# Fitting a helical minibinder to a bacterial thioredoxin family protein

The surface covered by the binder, on a bacterial thioredoxin family protein, combined exposed loops with the sides of short helices. The loops presented a tryptophan and several aliphatic side chains among charged neighbors, while the helices offered prolines, a histidine and a glutamate.

Target sequence: MTSSQFVRAVVKDADFHEGVLKAPVPVLVVFRASWNGPCKQLAPVVEKIAEDFRTEVRVVSVDIDDCPETSHRYGVRSVPMAVAFEQGQKTGSHTGLTNRETLLRLMGLG

Starting binder, 77 residues: QKKLSKEEKELLELLKKLAEEMANSGKPDFRIYIEFLPIFKKIEKKGIEFSEEDRKKFAKEHENAKEKFKKEQEKNQ

Co-folded model of the target and the binder:
Amino acid sequence: MTSSQFVRAVVKDADFHEGVLKAPVPVLVVFRASWNGPCKQLAPVVEKIAEDFRTEVRVVSVDIDDCPETSHRYGVRSVPMAVAFEQGQKTGSHTGLTNRETLLRLMGLG
Amino acid sequence: QKKLSKEEKELLELLKKLAEEMANSGKPDFRIYIEFLPIFKKIEKKGIEFSEEDRKKFAKEHENAKEKFKKEQEKNQ
Repeated sequence: MTSSQFVRAVVKDADFHEGVLKAPVPVLVVFRASWNGPCKQLAPVVEKIAEDFRTEVRVVSVDIDDCPETSHRYGVRSVPMAVAFEQGQKTGSHTGLTNRETLLRLMGLG
Repeated sequence: QKKLSKEEKELLELLKKLAEEMANSGKPDFRIYIEFLPIFKKIEKKGIEFSEEDRKKFAKEHENAKEKFKKEQEKNQ
């Protein structure tokens, strides 16, 4: 998930505002860590959603080791953690390994 | 190099406490790790003066914690 045509990586805390809070569409943010197996398992699910809904939502990955302030601010207590944003506001979250249906429901797409 | 402010001393003491908790734990604790990261990165970014020994210890505990998480995941497979 570190390199993707459809998933936008936020590579430092300073980039979160523009990449997520100022986005003109709903954003699915996935907090992750390179050392976490469940994050690796979730990656293809997230990538497919990002591809399928590329005109409707933005999908963003945030590595907790690169963005520690953002990760702490949004209450990340384990990874993976998905957080939905719309109009700069958090609208929901899901903690732990999950599936396409749960993530689409989080985003109001399914 | 600037003398440490009261706030900077408090951050350093908190970071030392968190690093000690991580070092003393046989099992990784994500809550401690997620509290440690922003303080560690803030101290690194701001150039807060602390001994090279402390700096090396914090970096080592950061890497050790990541390794502990990897091992725990492998064990729970």

Every structure described here, and every gain, loss or tie, was a computational estimate rather than a measurement.

The binder's second helix made most of the starting contacts. Its F30 lay against target W35, I64 and the V76–V79 loop, its Y33 hydrogen-bonded to target D65, and its P38 met target P68, E69 and H72. From the third helix, binder K66 and F69 flanked target W35. Each candidate was compared with the parent sequence, meaning the best design up to that point, and all changes were made to the binder.

## The second helix against target I64 and H72

I34Y + L37K was strongly disfavored by the calculation. In the parent, binder I34 rested on target I64, and L37 grazed target I64, D65 and P68. The candidate could not be placed reliably on the target. A bulky ring and a new charge may have suited this largely nonpolar patch poorly, but their effects could not be separated.

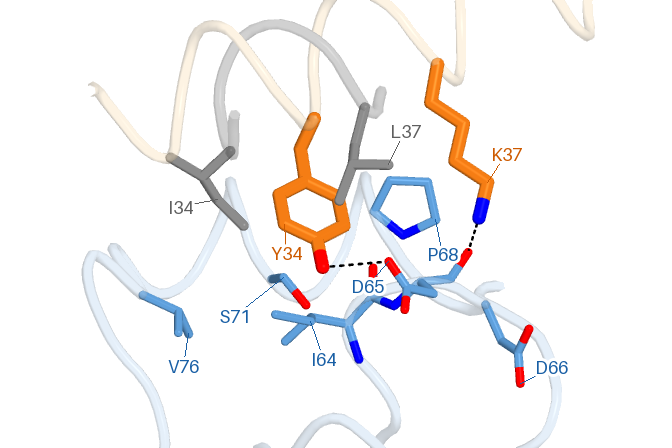
I34Y + L37K near target I64, D65 and P68, with old side chains in gray, new ones in orange and target residues in blue. Throughout, dashed lines are the polar contacts of just the one model drawn; the text follows the consensus of the predictions, so the two can differ.

F30M + E35L scored above the parent sequence. Binder M30 kept the phenylalanine's contacts with target W35, R77, S78 and V79, though not with I64 or V76. Binder E35 had only brushed target H72, whereas L35 packed against it. A flexible methionine may have fitted the loop more easily, and leucine offered the histidine ring a nonpolar surface. Both changes were carried forward, with the credit undivided.

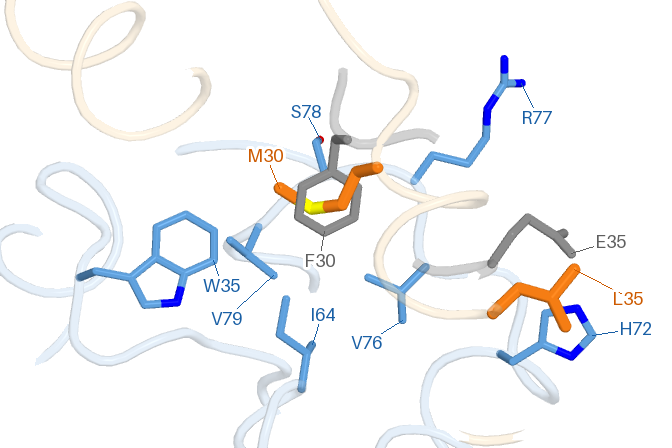
F30M + E35L beside target W35, H72 and the V76–V79 loop.

## Around target W35 and D65

Y33F + L37V + K66A scored far below the parent and gave no dependable binding geometry. Phenylalanine lacked the hydroxyl with which binder Y33 could hydrogen-bond to target D65. Valine shortened a side chain that now lay on target P68, and alanine removed most of the lysine that leaned on target W35. Any of these losses could have mattered.

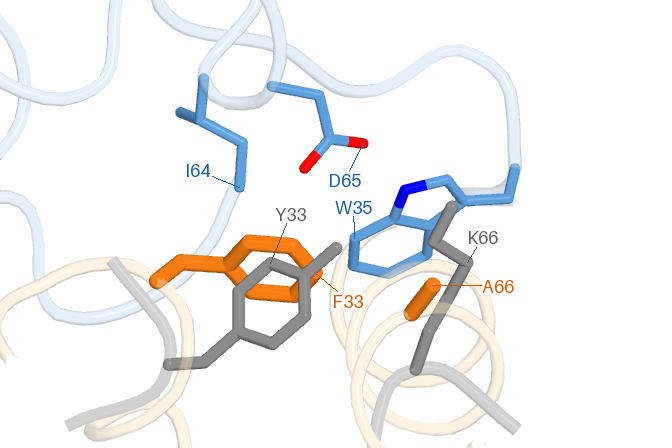
Y33F and K66A, laid onto the earlier design's pose, near target W35, I64 and D65.

The calculation also heavily disfavored Y33M + L35I, for which the position on the target was uncertain. Methionine supplied neither the ring nor the hydroxyl of binder Y33, which had engaged target W35 and D65. Isoleucine, branched close to the backbone, may have covered target H72 less easily than leucine. Both candidates lacking Y33 had fared badly, suggesting a role for its hydrogen bond, although neither tested it alone.

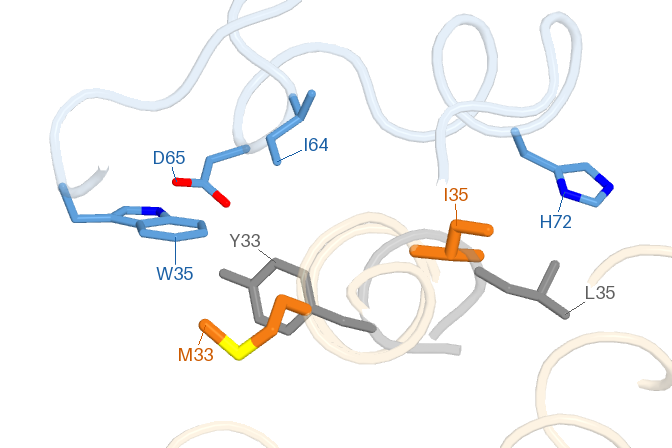
Y33M + L35I with target W35, D65 and H72.

## The target's V76–V79 loop

K2E + M30F + Q73L fell far below the parent sequence, and no convincing complex emerged. Binder K2, near the amino terminus, had made no lasting contact, while M30 had lain on the target's S78 region and Q73, in the third helix, on target P38. Phenylalanine had been accommodated at position 30 in the starting design, so its return was not an obvious explanation for so large a drop.

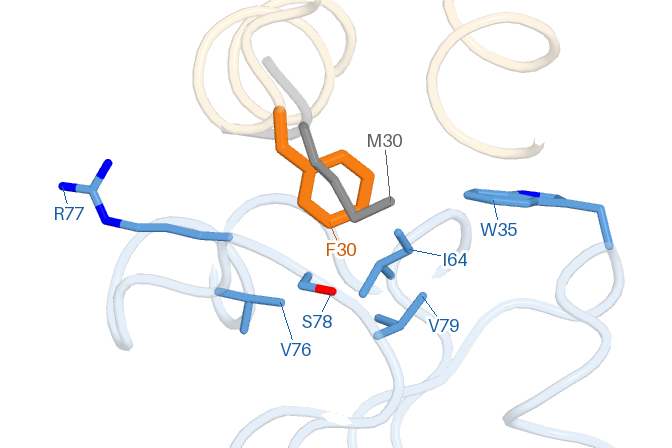
M30F between target W35, I64 and the V76–V79 loop.

R31Q + F69I was favored by the calculation. Binder R31 had packed against target R77, bringing two positive charges together. Neutral Q31 retained that contact and formed hydrogen bonds to target H72 and the backbone of target V76. The binder shifted, and its D29 formed a salt bridge with target R77, while I69 only skimmed target W35, where F69 had packed. Relief of charge repulsion was a plausible cause, though not an isolated one. The pair entered the parent sequence.

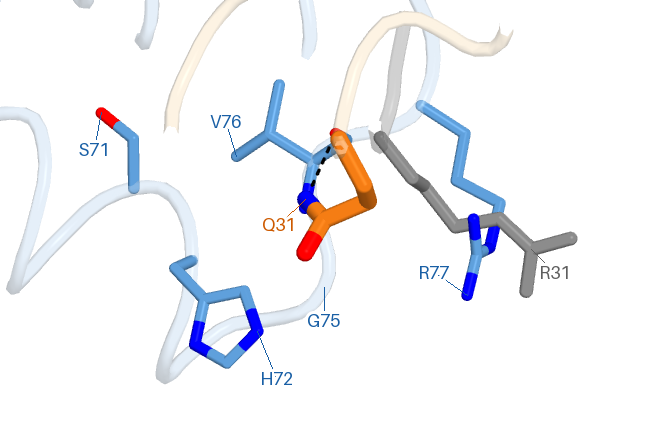
R31Q beside target H72, V76 and R77.

## Facing target D65, P68 and E69

L37R + K57A scored far below the new parent. Since the shift, binder L37 had held no persistent target contact, and neither had K57 in the third helix. The candidate had no reliable placement, and lost contacts could not explain why.

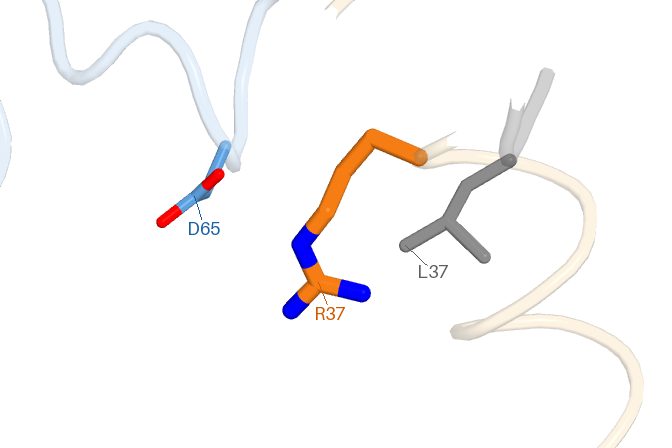
L37R near target D65.

L15A + L37R was strongly disfavored too, again without a trustworthy model of the complex. Binder L15 sat in the first helix, out of contact with the target. Shrinking it might have loosened the binder's own packing, but the arginine shared with the previous candidate was also a suspect.

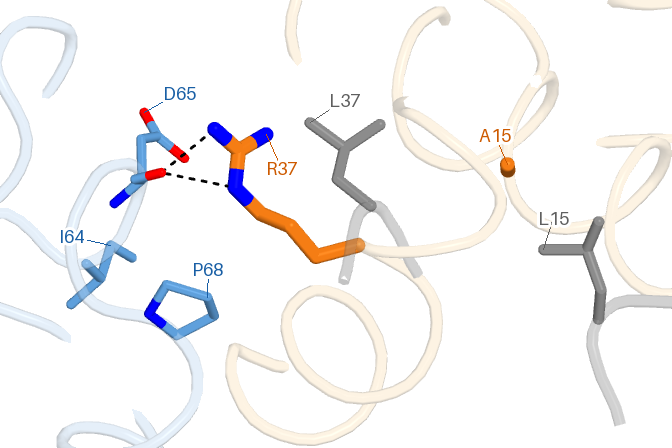
L37R + L15A, with target I64, D65 and P68 drawn.

L37R + P38V + K41S scored about level with the parent, which was retained. Binder R37 formed a salt bridge with target D65, hydrogen-bonded to its backbone and packed on target P68. Binder V38 extended the proline's contact with target P68 to E69, and S41, replacing a lysine with no steady partner, just reached target E69. Binder K45 gained a salt bridge with target E69, but the D29 bridge to target R77 and the Q31 bond to target H72 disappeared, perhaps offsetting the gains.

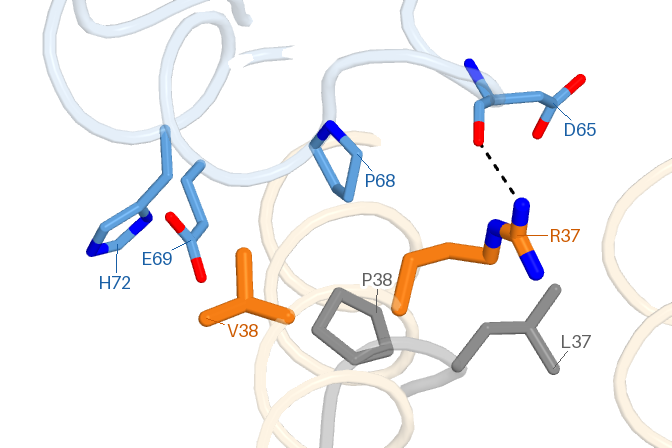
P38V and L37R against target D65, P68, E69 and H72.

L37R + K41S scored far below the parent sequence. Neither replaced residue had been in steady contact, yet the binder could no longer be positioned with confidence. This candidate differed from the preceding one only in keeping binder P38, so valine there accounted for a large difference in this background.

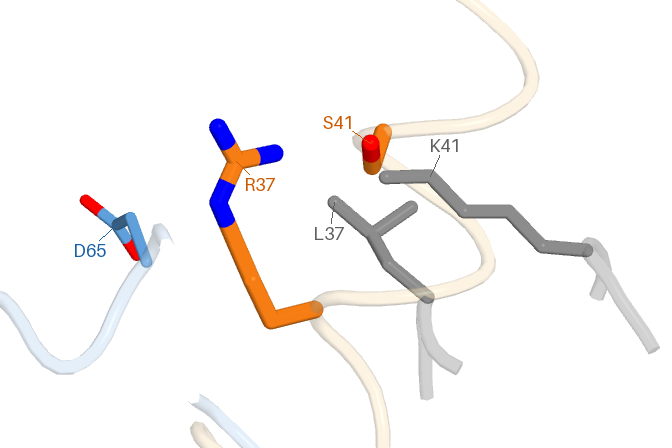
L37R + K41S, with target D65 drawn.

The calculation favored K2R + L4M + P38V. Binder positions 2 and 4 stayed clear of the target before and after. V38 covered target P68, E69 and H72, where proline had reached only P68. Binder L37 regained target P68 and K41 formed a salt bridge with target D13, although D29 and Q31 again lost their links to target R77 and H72, respectively. Valine restored a backbone NH to the helix and supplied a branched nonpolar surface. Given the preceding comparison, it was the likeliest contributor, and all three changes were kept.

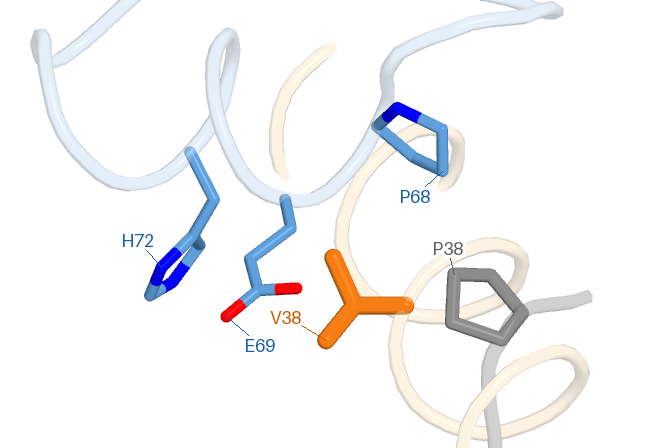
P38V against target P68, E69 and H72.

L15A + L37R + I39V was strongly disfavored relative to this parent. Binder L37 now packed on target D65 and P68. Arginine kept the P68 contact and added a salt bridge and backbone hydrogen bond to target D65, but binder K45 lost its bridge to target E69. Positions 15 and 39 touched the target in neither design, so smaller side chains there may have weakened the binder's internal packing.

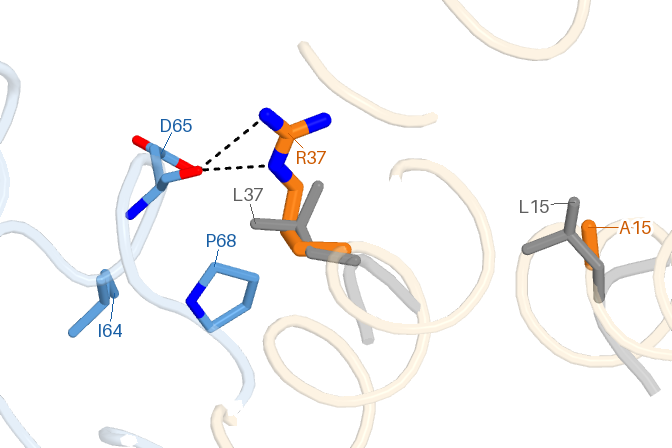
L37R and L15A, shown with target I64, D65 and P68.

G26P + L37R scored below the parent. Binder R37 made the same links to target D65, and the loop residue at position 26 remained off the interface. Binder Q73 gained a hydrogen bond to the backbone of target V79, but M30 lost contact with that valine, and the K41 and K45 salt bridges to target D13 and E69 vanished. One new ion pair had come with the loss of two, and proline may also have strained the loop.

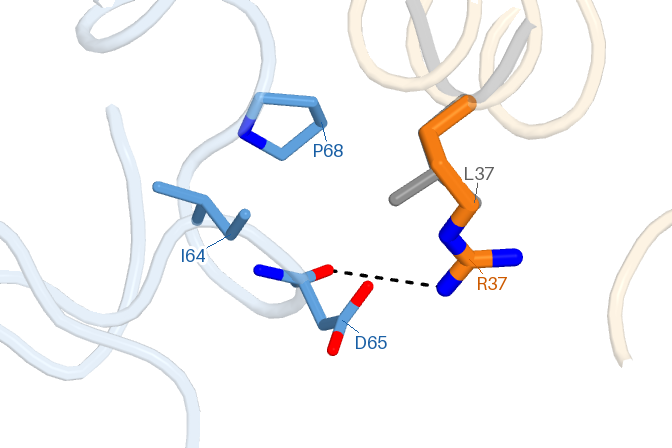
L37R beside target I64, D65 and P68.

## Target S78, N36 and the neighboring loop at D65

M30Q + Q73K scored far below the parent sequence. Binder M30 had packed against target I64, R77, S78 and V79. Glutamine kept only the S78 packing and hydrogen-bonded to the backbone of target V79. Binder K73 still touched target P38 but lacked the glutamine's hydrogen bond to target N36. The new polar bond apparently could not make up for the nonpolar coverage and the bond that were lost.

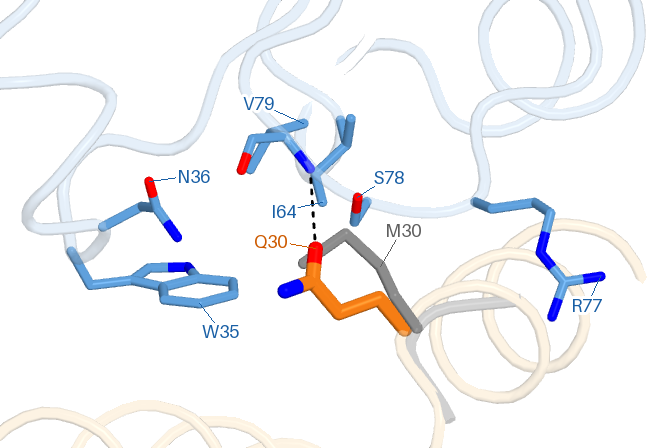
M30Q among target I64, R77, S78 and V79.

S5T + L37R was disfavored by the calculation. Binder R37 met target P68 and the backbone of target D65, this time without a salt bridge. Because the mild change at position 5 lay off the interface, arginine was the more likely cause, perhaps because it was costly to shield from water without a charged partner.

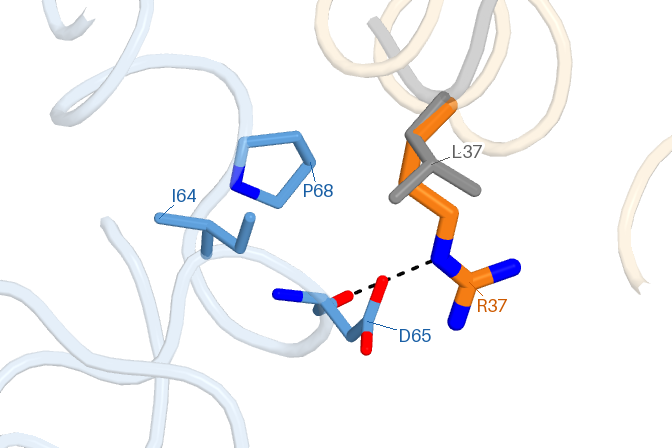
L37R next to target I64, D65 and P68.

M30F + Q31M + F50L came in below the parent. Binder F30 kept the methionine's contacts and added target W35. M31 still packed on target R77 but gave up the glutamine's hydrogen bond to it, while loop position 50 touched the target in neither design. The lost bond or altered internal packing may have outweighed the extra aromatic contact.

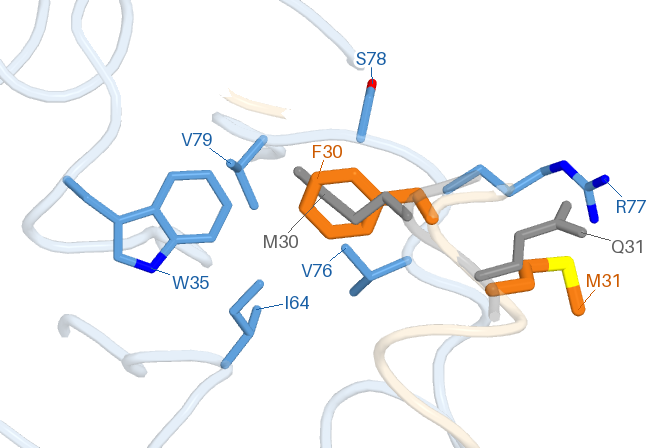
M30F and Q31M with target W35, I64 and the V76–V79 loop.

## The complete interface

The best design overall carried K2R + L4M + F30M + R31Q + E35L + P38V + F69I. It scored far above the starting sequence, and its interface was predicted with confidence.

Final binder: QRKMSKEEKELLELLKKLAEEMANSGKPDMQIYILFLVIFKKIEKKGIEFSEEDRKKFAKEHENAKEKIKKEQEKNQ

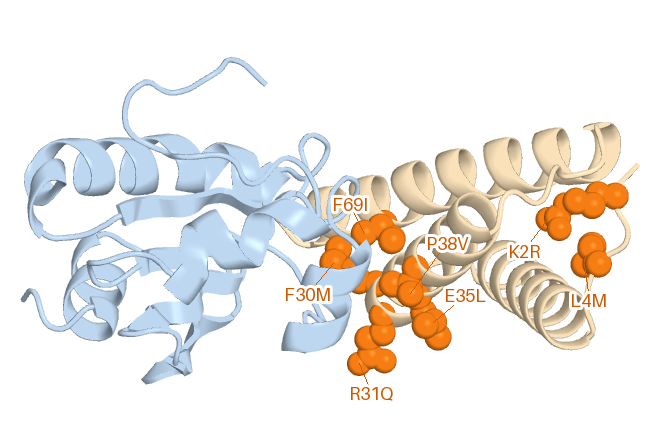
The final complex, with the target in pale blue, the binder in pale orange and side chains that differ from the start as orange spheres.

The predictions favored a nonpolar stripe along the binder's second helix: flexible M30 on target I64 and R77–V79, I34 between target I64 and H72, L35 on target H72, L37 on target D65 and P68, and V38 on target P68, E69 and H72. Polar groups lined this stripe, with neutral Q31 bonding to target R77, the Y33 hydroxyl to target D65, and positive K41 and K45 pairing with target D13 and E69. From the third helix, K66 and I69 covered target W35, and the Q73 amide bonded to target N36.

The calculations argued against a positive charge facing target R77, proline at binder position 38, a polar residue at 30, and removal of Y33, although most of this evidence came from combined changes. They also gave no support to a positive residue at binder position 37: even when arginine paired with target D65, the candidate at best matched its parent.